Mutating a minibinder against ribosome maturation factor RimP

Target, RimP from a Chlorobiota bacterium: MPLELPGEIRSLLENACSKQHATLIDAILRGTKERMILELFVDTPEGISLEQCENINRDLLKQSETNAFLDAIRSIEVSSPGVDRPLTHWWQYPRNIGRVLEFTFLNEEIHKHGSYTLLEADEHGIVCRDSKQSKKSGNENTTFSFPYSEIQKAIVKISFN

Starting binder: MEKIQRAFVIEPDEGNPEESLMVLAKKIKEQYGNEDIPEEEFKYKIRRFFGTELSEEDEKKFEEALEKALKELQ

Here is the predicted structure of the unmutated complex.
Amino acid sequence: MPLELPGEIRSLLENACSKQHATLIDAILRGTKERMILELFVDTPEGISLEQCENINRDLLKQSETNAFLDAIRSIEVSSPGVDRPLTHWWQYPRNIGRVLEFTFLNEEIHKHGSYTLLEADEHGIVCRDSKQSKKSGNENTTFSFPYSEIQKAIVKISFN
Amino acid sequence: MEKIQRAFVIEPDEGNPEESLMVLAKKIKEQYGNEDIPEEEFKYKIRRFFGTELSEEDEKKFEEALEKALKELQ
Repeated sequence: MPLELPGEIRSLLENACSKQHATLIDAILRGTKERMILELFVDTPEGISLEQCENINRDLLKQSETNAFLDAIRSIEVSSPGVDRPLTHWWQYPRNIGRVLEFTFLNEEIHKHGSYTLLEADEHGIVCRDSKQSKKSGNENTTFSFPYSEIQKAIVKISFN
Repeated sequence: MEKIQRAFVIEPDEGNPEESLMVLAKKIKEQYGNEDIPEEEFKYKIRRFFGTELSEEDEKKFEEALEKALKELQ
């Protein structure tokens, strides 16, 4: 069961990431009381580097010398995001062009939840195609435009074939 | 208490699940060095980089690849 991460600590983590010109995508506190693990998922528009992750880690280790919450943590892990992390910034989308994403929308009556192939992405929104379109209709070229403000959740859908 | 720092930069590959999962598994193992990775911790980390939106067929392939990786990295 994940533990609660205090808001003060989240802000501290965000600051450490921004020193490396990176964005904190998510932070997870988990494990046992004797072996608590703090995981940071970090990214940039160009892609996060190992050096950036190591520098963030080093910064947080230094801060643990004066922060009791961080001092209680056994392991700090900094990494690129996994595919289980929703896309929460527009600049995460262009690298996923050509992939299938699972979407939920704020208003399902306007946009149907489901799997779509990502065709285009810029800072304002995306253009997609229903991943099952060729099977359901004679119009294989139907595309959809989704402004980011209408997207509730977007997760990359991995396929092994 | 000795603090542990780990860092990963991993890009999951949609290709062959046995191959891409093994590459990820080796990168995770490298971050533990000579330490044993609890099996559940290993499975958790692998799952995060393959996600939860797999088809039923691909979920089976994922589980088979995961089991093979666990045996090979003992």

Every structure and every effect on binding described here was predicted by computer, not measured.

1. The first variant combined E11Y, P38L and E41P. Binder loop residues E11 and P38 had no stable contacts, while E41, in helix 2, formed a salt bridge with target R30. By the model, the variant was less likely to bind than the starting design, which remained the template. Y11 gained hydrogen bonds to target D43 and I48, but L38 found no partner and P41 lost the bridge. That loss, or proline straining the helix, may have outweighed the gain.

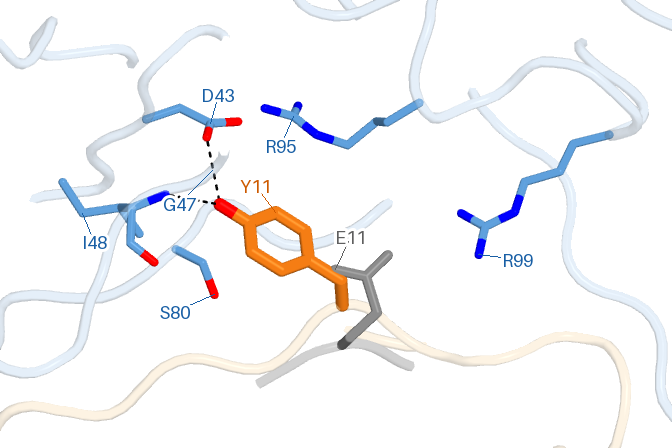
E11Y near target D43, I48, S80 and R95, with the old side chain gray, the new one orange and target residues blue. Each close-up shows one of several predicted models, with close polar atoms joined by dashes; the text follows the consensus of the predictions, so the two can differ.

2. Q5V and R6I altered the binder's strand, and F50R helix 2. Q5 had hydrogen-bonded to target N57, R6 had paired with target E77, and F50 had rested against target F160. The model made binding far less likely. The strand's backbone bonds survived, but V5 and I6 could not replace the polar side-chain contacts, and R50 left F160. Any of these losses could have contributed.

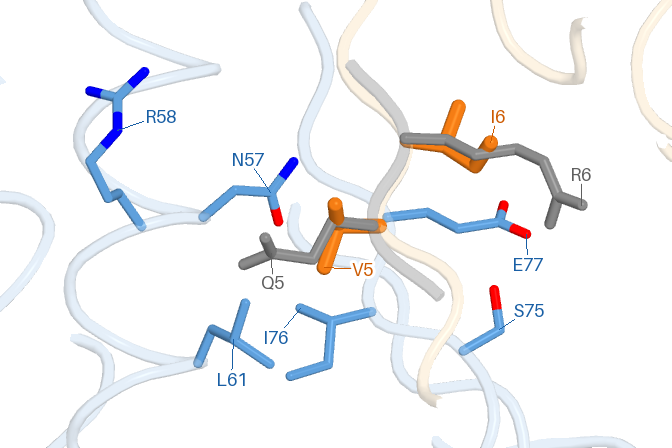
R6I and Q5V beside target N57, L61, I76 and E77.

3. R6L alone replaced the arginine that bridged to target E77. This variant was less likely to bind, by the model. Leucine kept the backbone bonds to target N57, I76 and V78 and lay against E77, which suggests that the positive charge added something packing could not.

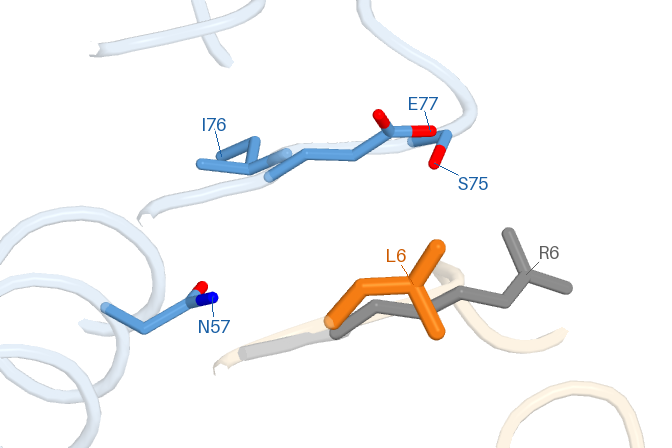
R6L beside target N57, I76 and E77.

4. R6M came with F49Y in helix 2 and G51S in the following loop. Besides R6's bridge, the old contacts were F49 against target P81 and G82, and G51 grazing target V83 and D84. The predicted likelihood of binding fell. Y49 added hydrogen bonds to target S79 and S80, and S51 held no contact. M6 lacked the salt bridge, again a plausible cost.

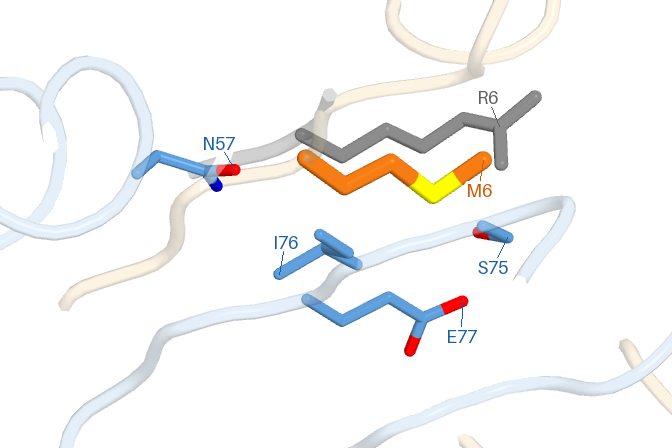
R6M next to target N57, I76 and E77.

5. V9P changed the loop residue just after the strand, where valine sat against target I48, S49 and L50. By the model, this variant was more likely to bind, and it became the template. Proline touched the same residues, while neighboring binder F8 gained backbone hydrogen bonds to target S79 and S80. The rigid ring probably held the strand's end in a shape suited to pairing.

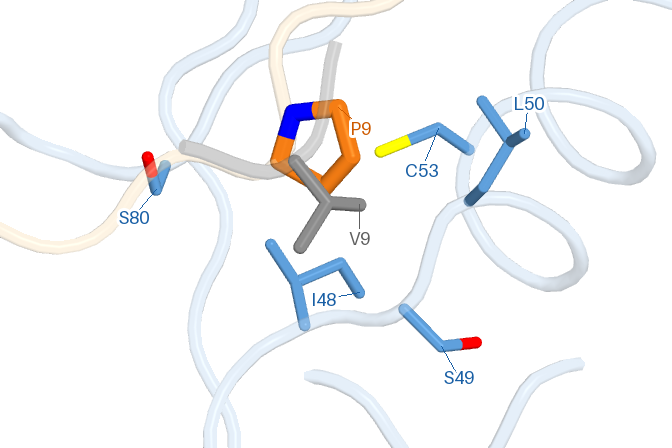
V9P among target I48, S49, L50 and C53.

6. The next variant carried G15W, E41S and D58T. Binder loop residue G15 had brushed target F160, E41 had paired with target R30, and D58, in helix 3, had hydrogen-bonded to F160's backbone. Binding became far less likely in the model. W15 and S41 made no lasting contacts, and T58 kept only packing. Losing two polar links and a flexible glycine together may explain the drop.

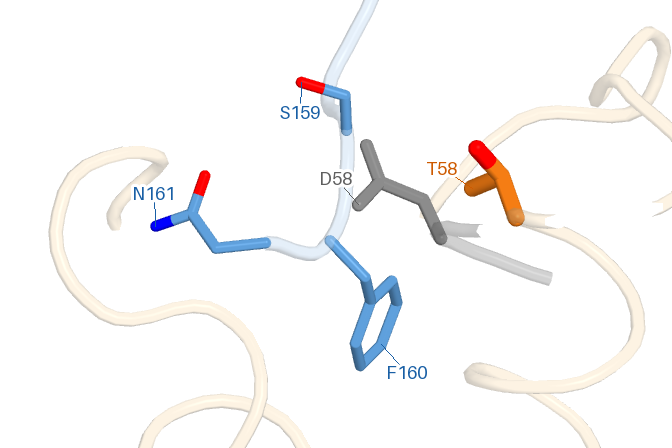
D58T near target S159, F160 and N161.

7. I4K, R6I, P17L and L54E were tried together. I4 and R6 had paired with the target's strand, P17 in helix 1 had touched target F160, and loop residue L54 had touched target I158 and F160. The model judged the variant far less likely to bind. L17 stayed on F160 and E54 bridged to target K157, but K4 lost contact and I6 moved to target L50 and E54. The strand pairing had come apart there, probably the main cost.

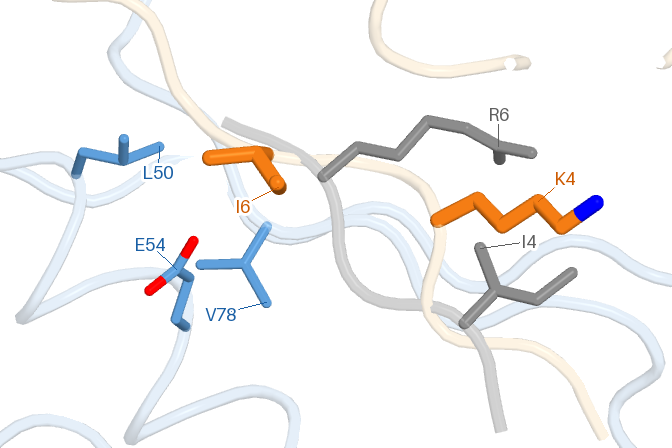
R6I and I4K with target L50, E54 and V78, the old binder overlaid on the new pose.

8. F49H replaced a helix 2 ring that lay against target G82. By the model, binding was less likely. Histidine only skimmed the target's loop from S80 to V83, and binder F8 lost its bond to target S79. The smaller, more polar ring seemingly fitted less snugly in this template.

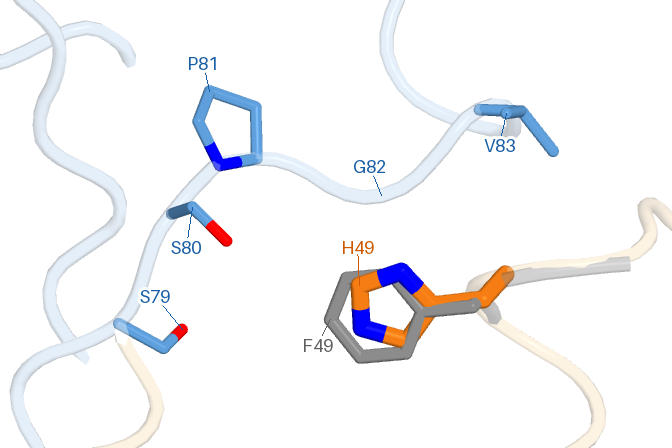
F49H beside the target segment from S79 to V83.

9. F49H returned with Q5M and I10F. Q5 had touched target N57 and L61, loop residue I10 had bonded through its backbone to target S80, and F49 had rested on target G82. The model found this variant more likely to bind, and all three mutations entered the template. M5 extended the packing to target I76, F10 and H49 kept the old contacts, and binder E11 gained a bridge to target R99. Methionine plausibly suited the hydrophobic patch, although its effect was not separated from the others.

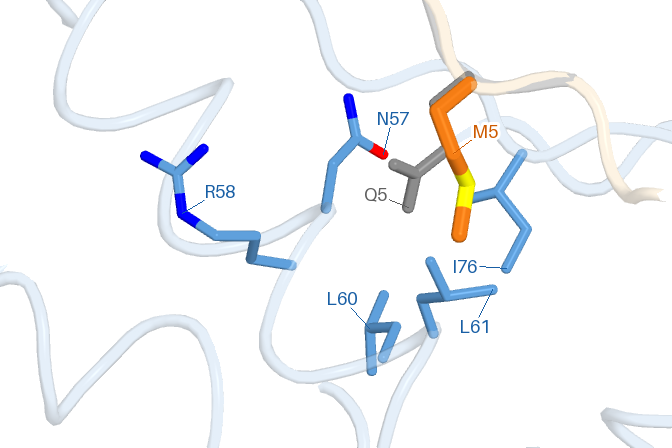
Q5M among target N57, L60, L61 and I76.

10. E11I, P17T, E18V and K61A followed. E11 had paired with target R99, while P17 and E18 in helix 1 and K61 in helix 3 had touched target F160. The variant was about as likely to bind, by the model, and the template was kept. I11 lost the bridge and A61 lost a hydrogen bond, but T17 bonded to target N161 and more binder residues gathered around F160. Gains and losses may have canceled.

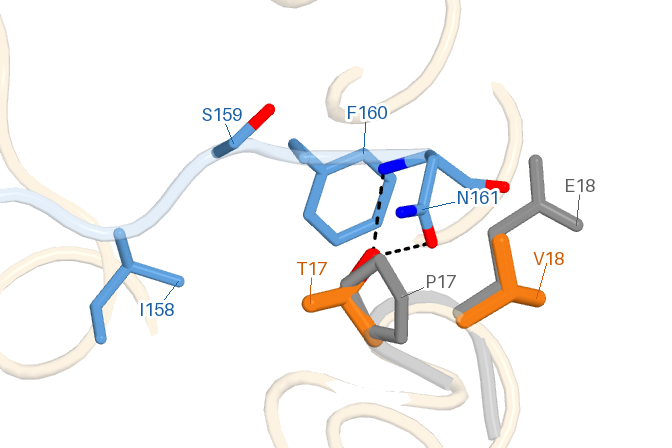
P17T and E18V near target I158, S159, F160 and N161.

11. I4P and R6Y changed the strand, where I4 bonded to target R74 and I76 and R6 bridged to target E77. They came with R48F in helix 2, where arginine packed against target F41 and D84 and hydrogen-bonded to target S79, S80 and P81. Predicted binding was far less likely. P4, lacking a backbone NH, lost its pairing, Y6 lost the bridge, and F48 offered only packing. Polar anchors had apparently weakened at two sites.

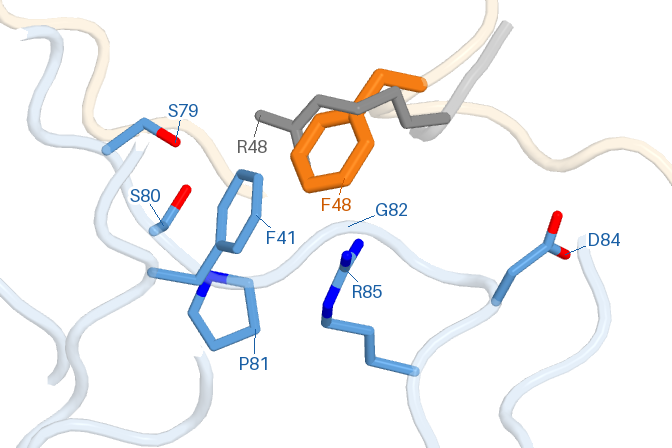
R48F among target F41, S79, S80, P81 and D84.

12. Another variant joined F8H, Q31L, R48I and G51I. F8 had lain on target E77 and S79, and R48 had held its hydrogen-bond network. Q31 in helix 1 and G51 had only grazed target L50 and V83, respectively. By the model, it was far less likely to bind. H8 lost the bonds to target S80, I48 touched only target F41, and L31 and I51 added almost nothing. Loosening around S80 was a likely cause.

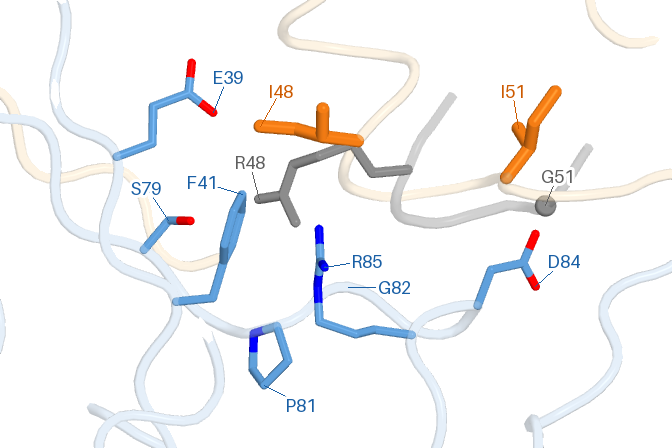
R48I and G51I near target F41, S79, P81 and D84.

13. F8M, E11M, E14I and L21E came next. F8 had paired with target V78 and S80, loop residues E11 and E14 had contacted target R99, and L21 in helix 1 had brushed target F160. The modeled chance of binding dropped sharply. M8 kept only the V78 pairing, and M11 and I14 left R99, touching target V83 and I158, respectively. E21 had no target partner, and its charge may have disturbed the binder's own packing.

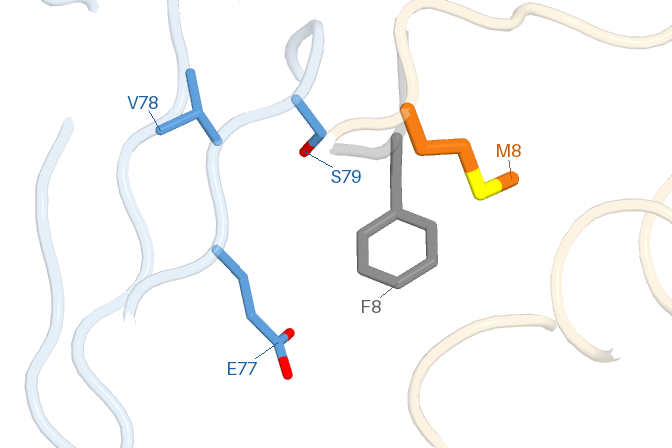
F8M alongside target E77, V78 and S79.

14. L21E was also combined with P9I and F62L. P9 had nestled against target I48, S49, L50 and C53, while L21 lay near target F160 and F62, in helix 3, pressed on it. The model rated binding far less likely. L62 still touched F160, but E21 did not. I9 traded C53 for target S80, and binder F8 lost a bond to S80, consistent with proline having shaped the strand's end.

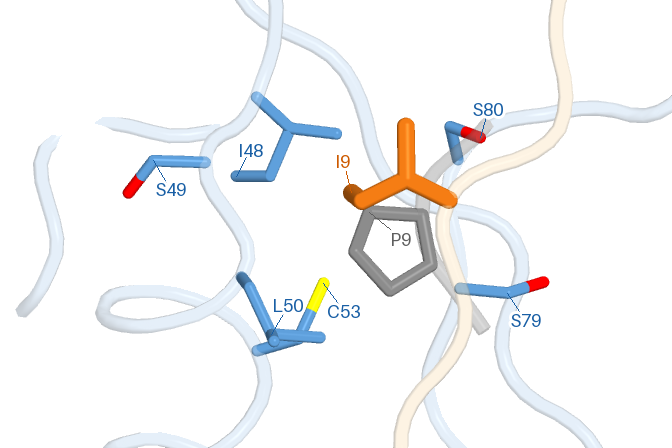
P9I among target I48, S49, L50, C53 and S80.

15. E14P, Y44N, K45N and D58H spanned three regions. E14 had touched target R99 and I158, and D58 had hydrogen-bonded to target S159 and F160. In helix 2, Y44 had contacted target R30 and E39, and K45 had bridged to target E77. This variant was far less likely to bind, by the model. P14 gained backbone pairing with S159, but H58 lost its hydrogen bonds, and both asparagines seemed too short to keep the old contacts.

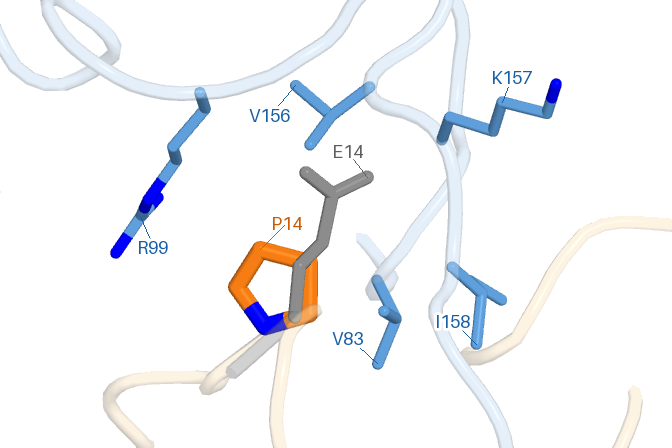
E14P with target R99, V156 and I158, the old binder superimposed on the new pose.

16. E14S, E18R, E53D and L54R removed three glutamates and a leucine. E14 had lain against target R99 and I158, and E18 against target F160. In the loop after helix 2, E53 had no stable partner and L54 grazed I158. Binding was more likely, by the model, and this variant became the template. S14 hydrogen-bonded to R99, R18 and R54 bonded to the backbone of F160 and I158, respectively, and D53 made only faint contact. The new bonds may together have secured the target's C-terminal segment.

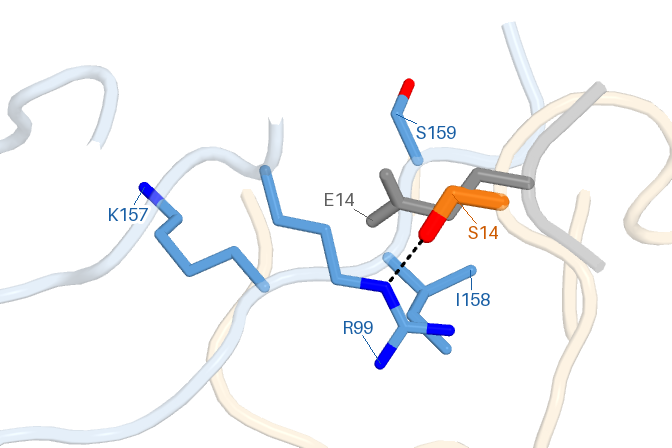
E14S near target R99, K157, I158 and S159.

17. G51Y put a large ring where glycine had skimmed target V83 and D84. The model considered the variant less likely to bind. Tyrosine made little contact, and binder F8, elsewhere in the interface, lost its bonds to target S80. The local contacts did not explain this, though replacing glycine may have shifted the backbone.

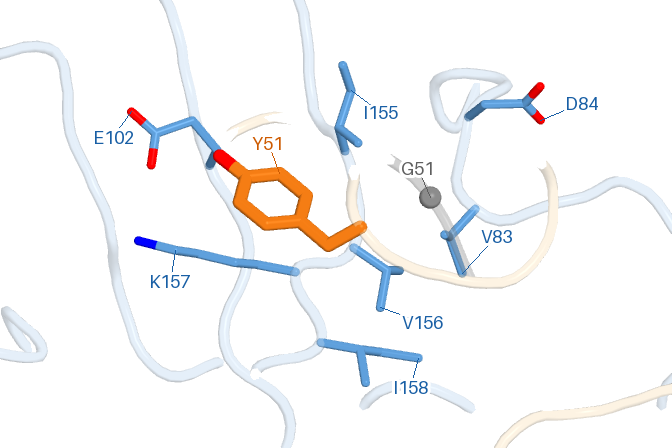
G51Y near target V83, D84 and I158.

18. M5R, P9A and A65S changed residues that packed against the target: M5 on N57, L61 and I76, P9 on I48, S49, L50 and C53, and A65, in helix 3, on F160. By the model, binding was less likely, so the template stood. S65 kept its contact and R5 bonded to target R74's backbone, but R5 lost L61 and A9 lost I48 and C53. Thinner hydrophobic packing was a plausible cause.

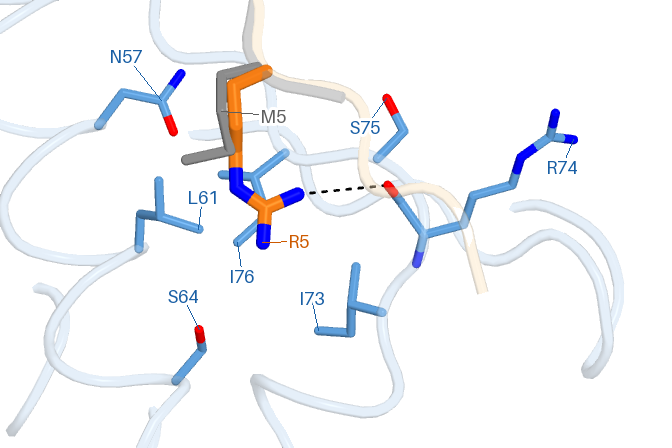
M5R among target N57, L61, R74 and I76.

The best design was variant 16, carrying Q5M, V9P, I10F, E14S, E18R, F49H, E53D and L54R. By the model, it was far more likely to bind than the starting design, and its interface was predicted with confidence.

Final binder: MEKIMRAFPFEPDSGNPRESLMVLAKKIKEQYGNEDIPEEEFKYKIRRHFGTDRSEEDEKKFEEALEKALKELQ

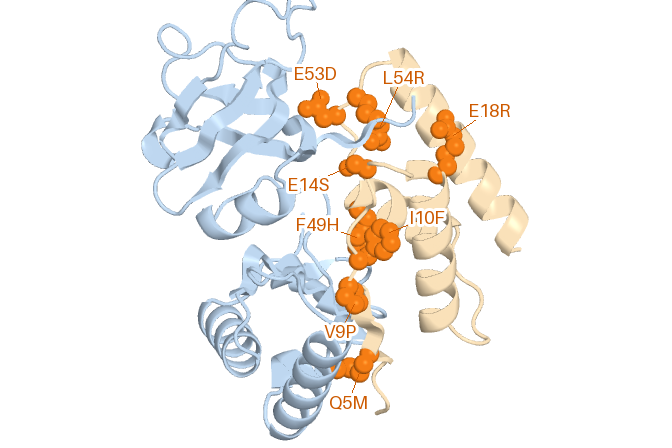
The final complex, with the target pale blue, the binder pale orange and side chains that differ from the start as orange spheres.

The predictions favor a binder whose residues 4 to 8 pair with the target's backbone from R74 to S80. Single mutations support arginine at binder position 6, facing target E77, proline at 9, against target I48 to L50, and glycine over tyrosine at 51. Histidine at 49 was unfavorable alone and was retained only in combination.

Evidence from combined mutations is less certain. It favors methionine at binder position 5 for target L61 and I76, phenylalanine at 8, and arginine at 48 to hydrogen-bond with target S79 to P81. Binder E41, Y44 and K45 supply polar partners for target R30, E39 and E77. Around target F160, the predictions favor nonpolar packing from binder L21, F50 and F62, with S14, R18, R54 and D58 hydrogen-bonding nearby. They argue against disrupting the strand pairing, putting a charge at 21, or trading the arginines at 6 and 48 for hydrophobic side chains.